Designing a minibinder against an autoinducer 2-degrading protein

The target is an autoinducer 2-degrading protein from the bacterial family Spirochaetaceae. The site considered here spans a helical stretch, the neighboring strands and a loop, and it mixes charged and nonpolar side chains.

The target sequence is: MIAKPSQLSYRIGMEVRVVTICVKPEYYDQFEEVTAKNHAASLEEPGVVRFDVLKDEQNPGVYALYEMYRDSGAILAHKESRHYKAWRDQVEPMMEHPRHGMDFTLLYPEKTGKD

The starting design, a helical minibinder of 94 residues, is: KTAAEEERENAVFLYALLRKTRKNSSRERKEEVVAMSKKAIAKKAKKTGDKAAAKKAKKTVELMLLGNSDLVDAEDIKLAVKHFIDELFAVLLQ

Every structure and binding outcome below is a prediction from computed models of the complex, and none is a measurement. Each round edits the current lead, the best design up to that point, and is judged against it. Edits always refer to binder residues.

Round 1 combines Glu9Leu, in helix 1, with Asp70Tyr, in the loop before helix 4. On the modelled evidence, the pair is a large loss for binding. Binder Glu9 has no lasting contact with the target, whereas Asp70 forms a salt bridge with target Arg17, a hydrogen bond to the backbone of target Gly101, and another from its own backbone to target Lys79. The variant cannot be placed reliably on the target. Replacing a small carboxylate with a bulky neutral ring is the likelier cause, although this round cannot separate the edits. Both are discarded.

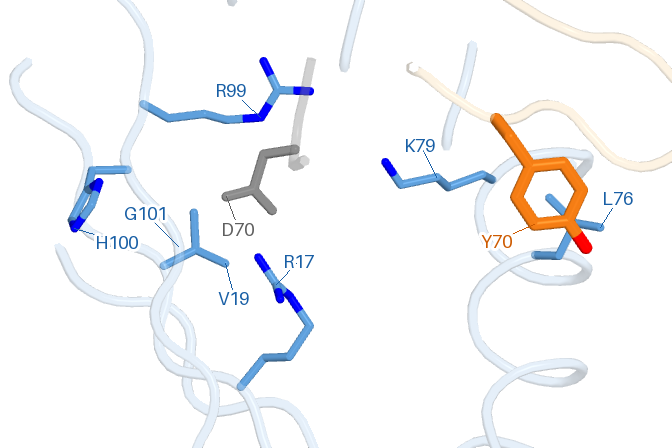
Asp70Tyr is overlaid on the earlier design's pose, with the old side chain in gray, the new one in orange, and target residues including Arg17, Lys79 and Gly101 in blue. Dashes in these pictures mark polar contacts in a single prediction; the discussion ignores those that don't recur across predictions.

Round 2 makes Val12Glu and Phe13Leu in helix 1. Placed in the current lead, they are predicted to leave binding about where it was. Binder Val12 rests against target Leu76, which glutamate only grazes, and position 13 engages the target with neither side chain. The binder's loop also trades contacts: Asp70 gains target Val19 and a salt bridge to target Arg99, Asn68 replaces it in bonding to target Gly101, and Ser69 loses its backbone bond to target Lys79. These changes may offset one another. The edits are not kept.

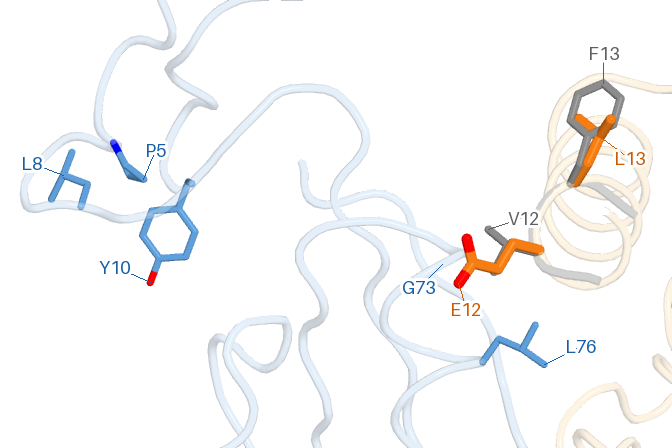
Val12Glu and Phe13Leu are shown with target Pro5, Leu8, Tyr10, Gly73 and Leu76.

Round 3 pairs the loop edits Ser69Thr and Asp70Tyr, which the models rate as a likely major setback. In the current lead both positions hydrogen-bond through their backbones to target Lys79, and binder Asp70 pairs with target Arg17. The variant again has no dependable bound arrangement. Asp70Tyr is shared with round 1, which strengthens the suspicion against it, though a branched threonine could also strain the loop. The current lead stands.

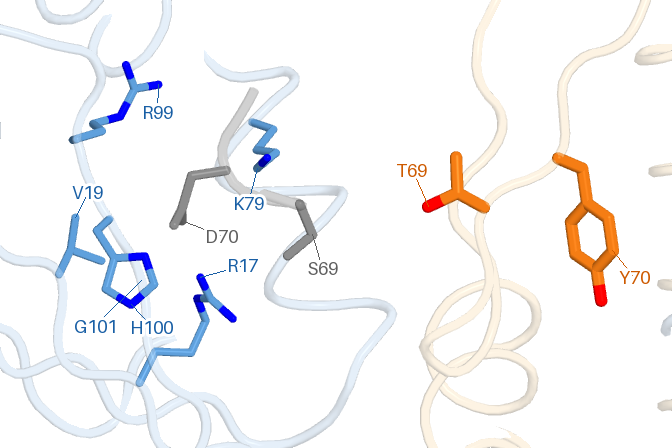
Ser69Thr and Asp70Tyr are overlaid on the earlier pose near target Arg17, Lys79 and Gly101.

Round 4 tests Val12Ile, and the variant's predicted binding parallels that of the current lead. Where valine lies against target Leu76, isoleucine lightly brushes target Gly73 and Leu76. The extra carbon apparently finds no pocket to fill, and valine stays.

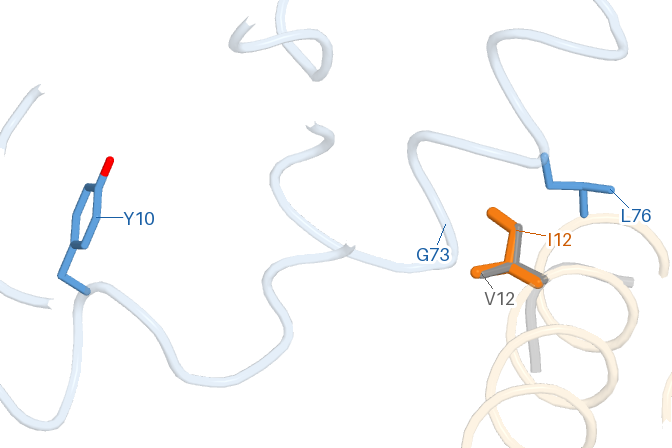
Val12Ile is shown with target Tyr10, Gly73 and Leu76.

Round 5 concerns Asp70Met: predicted binding worsens sharply. The models give no trustworthy placement for the variant, so its contacts cannot be read. This time the change at position 70 is isolated. Methionine is flexible and tyrosine is rigid, but both are larger than aspartate and neither can form its salt bridge with target Arg17. The reasonable inference is that this spot needs a short, negatively charged side chain, and the aspartate is retained.

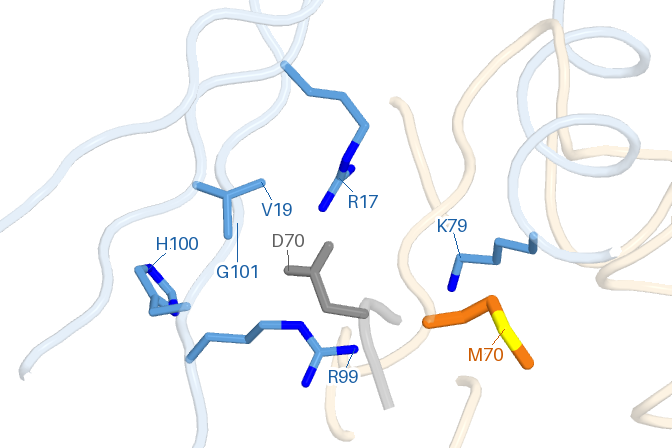
Asp70Met is overlaid on the earlier pose near target Arg17, Val19, Lys79 and Arg99.

Round 6 makes Tyr15Ile in helix 1. As modelled, this is a loss for binding. The tyrosine lies across target Ser72, Ile75 and Leu76, while isoleucine no longer reaches Ile75. Binder Arg8, Val12 and Arg19 pick up contacts with target Leu76, Gly73 and Glu15, respectively, but the loop loses hydrogen bonds from Ser69 to target Lys79 and from Asp70 to target Gly101. A broad aromatic ring probably covers this helical surface better than a short branched chain. Tyrosine stays.

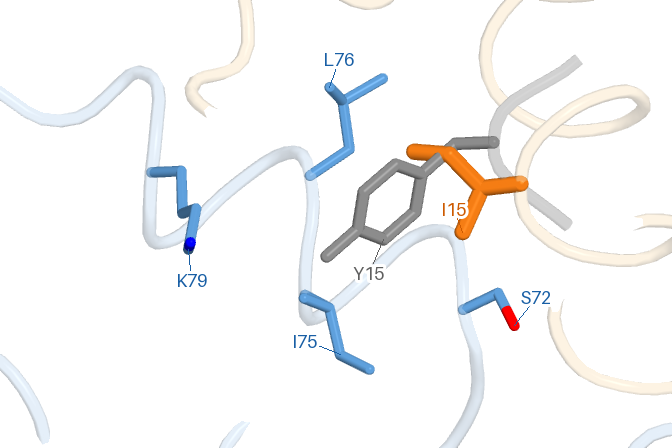
Tyr15Ile is shown with target Ser72, Ile75, Leu76 and Lys79.

Round 7 introduces Ser25Ala in the loop after helix 1, a likely improvement in predicted binding. Neither serine nor alanine holds a contact with the target, so the interface does not explain the gain. An effect on the binder's own conformation is possible. Ser25Ala is carried forward in the new current lead.

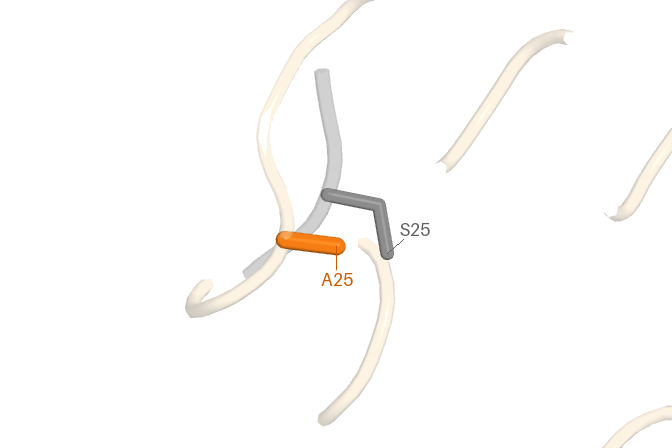
Ser25Ala is shown, with no target residue near enough to draw.

Round 8 joins Val12Ile with Lys30Leu in helix 2. This variant's computed binding matches that of the current lead. Valine and isoleucine now both skim target Gly73 and Leu76, and position 30 stays out of contact. Binder Arg19 gains a hydrogen bond to target Ser72 and binder Ala74 meets target Leu76, but binder Lys23 approaches the like charge of target Lys111. With no net benefit, neither edit is kept.

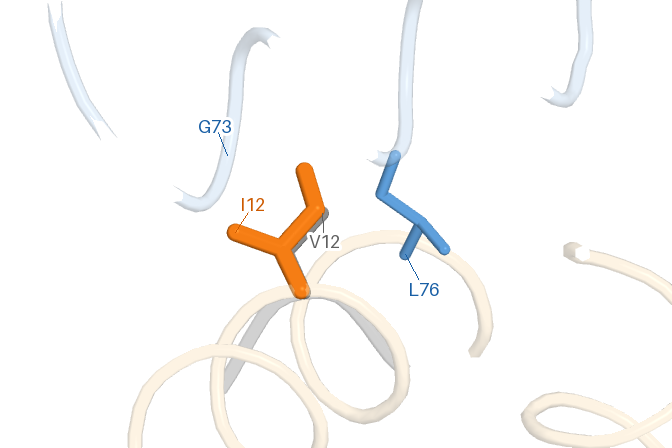
Val12Ile is shown beside target Gly73 and Leu76.

Round 9 turns to Lys20Gln in helix 1: predicted binding holds. Neither side chain has a regular partner on the target. Binder Arg8 loses a salt bridge with target Glu80, and binder Arg19 loses contact with target Ile75, which suggests that those interactions contribute little. The edit is set aside.

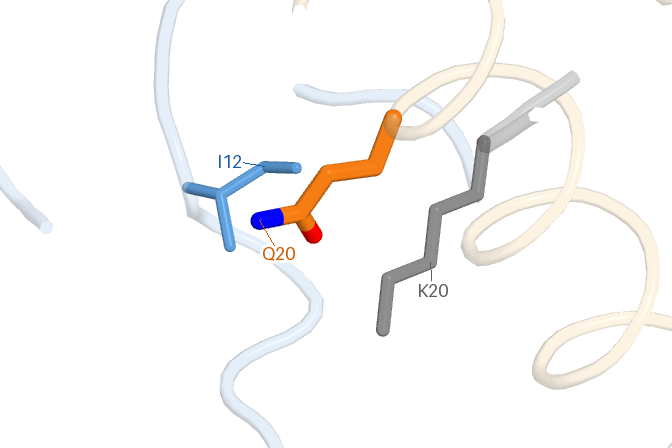
Lys20Gln is shown with target Ile12.

Round 10 combines Lys20Gln with Ala42Glu in helix 2. Judged by the models, the pair makes little difference to binding. Both positions lack stable target contacts before and after. The edits make the binder more negative, but charge changed at these positions seems to matter little. The current lead is unchanged.

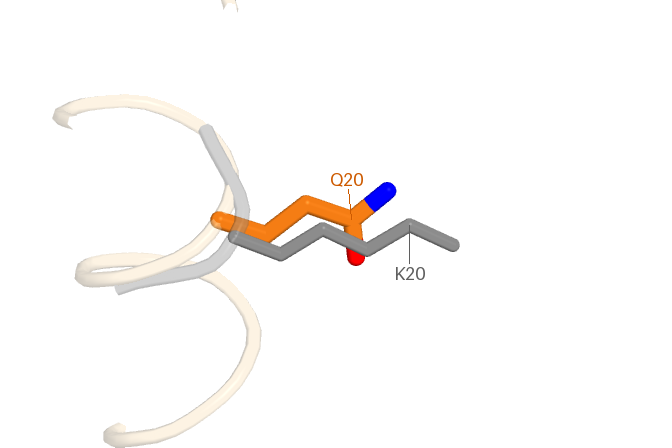
Lys20Gln is shown, with no target residue within drawing range.

Round 11 places Val72Leu in the current lead's loop before helix 4, and it shifts predicted binding strongly for the worse. The backbone hydrogen bond from this position to target Lys79 survives, and binder Ile77 even gains a contact with target Leu76, so the contacts do not account for the loss. Valine branches close to the backbone and may shape the loop in a way that the longer leucine cannot. Valine is retained.

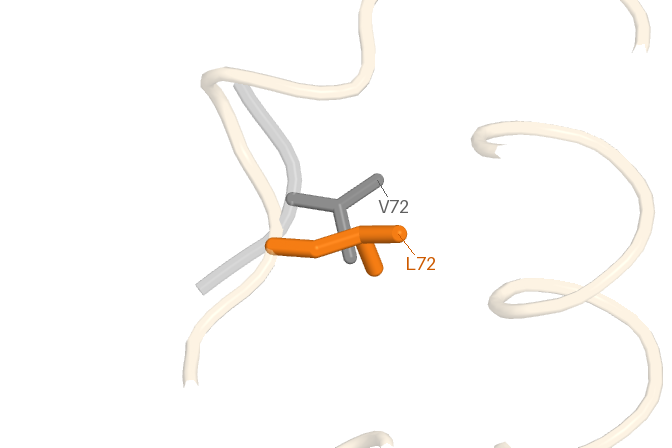
Val72Leu is shown, with no target residue close enough to appear.

Round 12 tries Val12Ile with Ala42Glu, which is likely a wash for modelled binding. Position 12 keeps its glancing contact with target Gly73 and Leu76, and position 42 remains unengaged. Binder Arg19 again leaves target Ile75 at no evident cost. Neither edit is adopted.

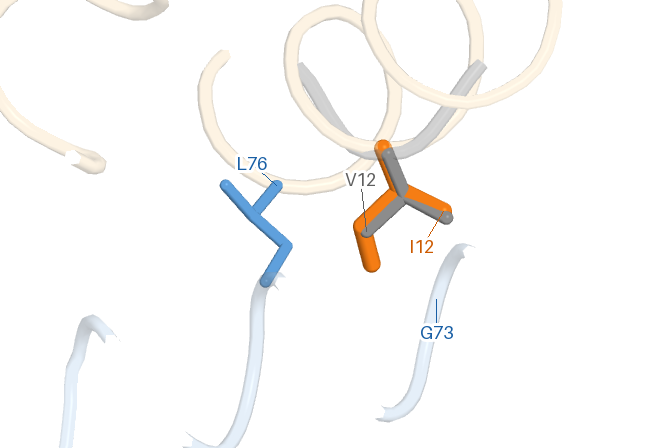
Val12Ile is drawn with target Gly73 and Leu76.

Round 13 pairs Val12Ile with Ser37Ala in helix 2, and the variant's expected binding is on a par with the current lead's. Position 12 still only brushes target Gly73 and Leu76, while neither residue at 37 settles against the target. Binder Ile77 gains contact with target Leu76 without a clear benefit. The current lead stands.

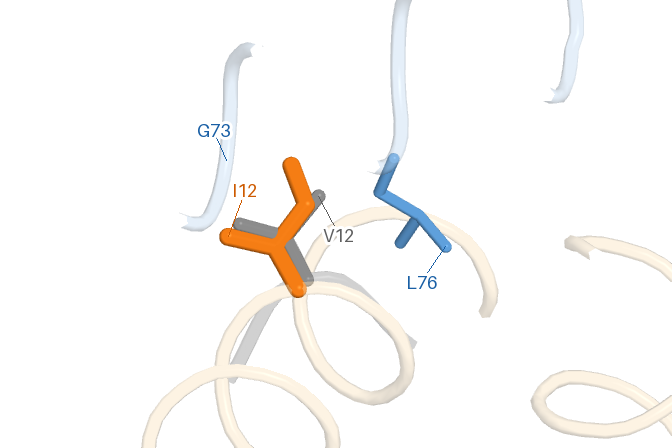
Val12Ile appears next to target Gly73 and Leu76.

Round 14 examines Met64Glu in helix 3 together with Ala80Leu in helix 4: predicted binding improves. Neither position has a persistent target contact before or after, and the interface changes appear elsewhere. Binder Lys23 gains a hydrogen bond to the backbone of target Met14, binder Leu71 settles against target Arg99, and binder Ile77 meets target Leu76, while binder Arg19 leaves target Ile75. The edits may adjust how the binder's helices fit together and present the loop, but neither can be credited alone. Both enter the current lead alongside Ser25Ala.

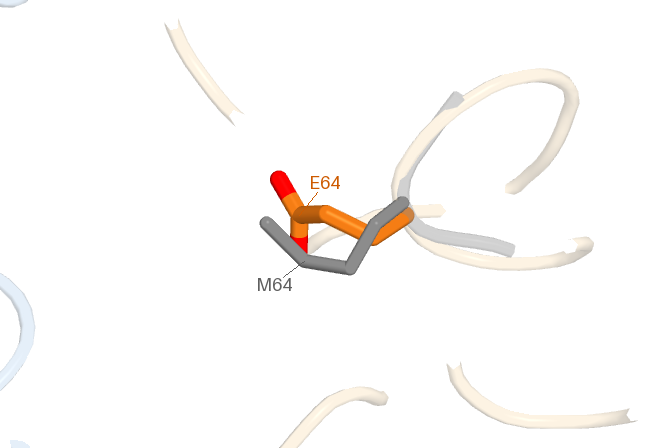
Met64Glu is shown, with no target residue near enough to include.

Round 15 makes Lys23Ser in helix 1. By prediction, it is neutral for binding. Serine gives up the lysine's hydrogen bond to the backbone of target Met14 and its salt bridge with target Glu15, and binder Asp70 fits less closely against target Arg17. The lysine's bonds may scarcely repay the cost of shedding water and ordering a flexible side chain. The edit is not kept.

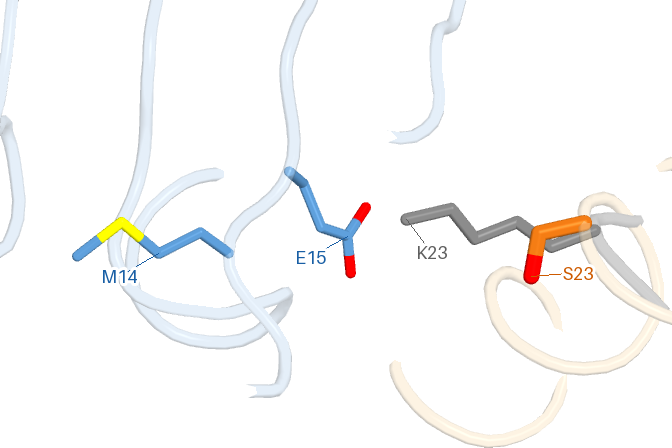
Lys23Ser is shown with target Met14 and Glu15.

Round 16 introduces the loop edits Leu71Phe and Asp73Phe. In the current lead, they move predicted binding far in the unfavorable direction. Beforehand, binder Leu71 rests on target Arg99, while binder Asp73 hydrogen-bonds to target Tyr84 and lies against target Arg88 in a salt bridge. Afterward, no reliable complex emerges. Lost charge pairing, crowding by the rings, or both could be responsible. The edits are discarded.

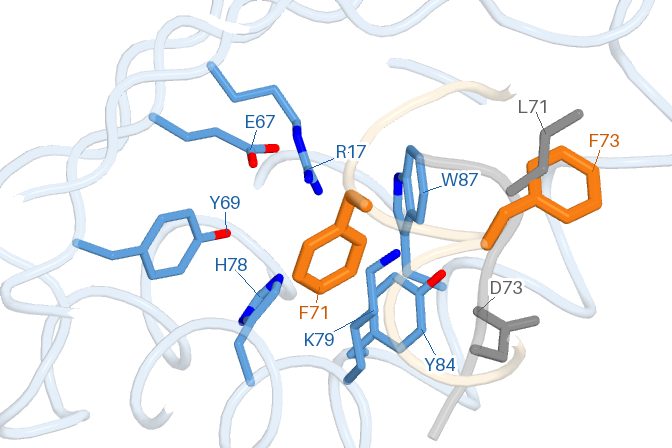
Leu71Phe and Asp73Phe are overlaid on the earlier pose near target Arg17, Glu67, Lys79, Tyr84 and Trp87.

The best design overall is that of round 14, carrying Ser25Ala, Met64Glu and Ala80Leu. Its predicted binding is far better than the starting design's, and its interface is modelled with confidence. Its sequence is: KTAAEEERENAVFLYALLRKTRKNASRERKEEVVAMSKKAIAKKAKKTGDKAAAKKAKKTVELELLGNSDLVDAEDIKLLVKHFIDELFAVLLQ

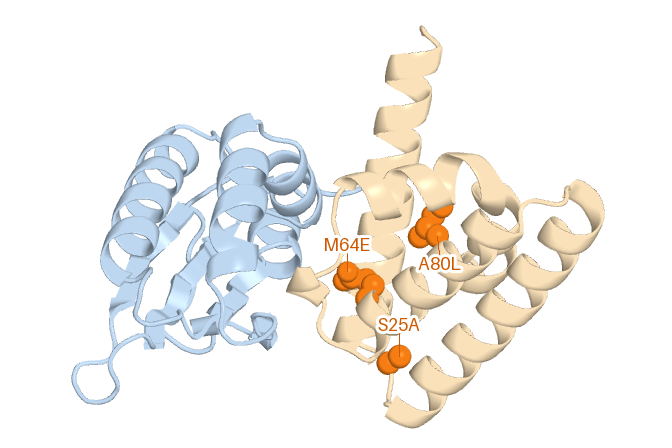
The whole final complex is shown with the target in pale blue, the binder in pale orange, and side chains that differ from the start as orange spheres.

Against this target, the predictions favor a binder that presents an acidic loop to the site's basic residues. Binder Asp70 is the best-supported requirement, a short carboxylate that pairs with target Arg17 and Arg99. The binder's backbone at 69, 70 and 72 holds target Lys79, and valine is strongly preferred to leucine at 72. Binder Leu71 and Asp73 extend this patch to target Arg99, Tyr84 and Arg88, although they are tested only together.

Beside the loop, the predictions favor a broad ring at binder position 15, covering target Ser72, Ile75 and Leu76. The models also show binder Arg19 and Arg22 pairing with target Asp103, and binder Glu75 with target Lys85 and Arg88, though no edit tests these. Binder positions 12, 20 and 23 tolerate the substitutions tried. The changes to avoid are bulkier side chains in the loop, removal of its negative charges and a smaller residue at 15. The predicted gains come from preserving those contacts while editing positions that lie outside the direct interface.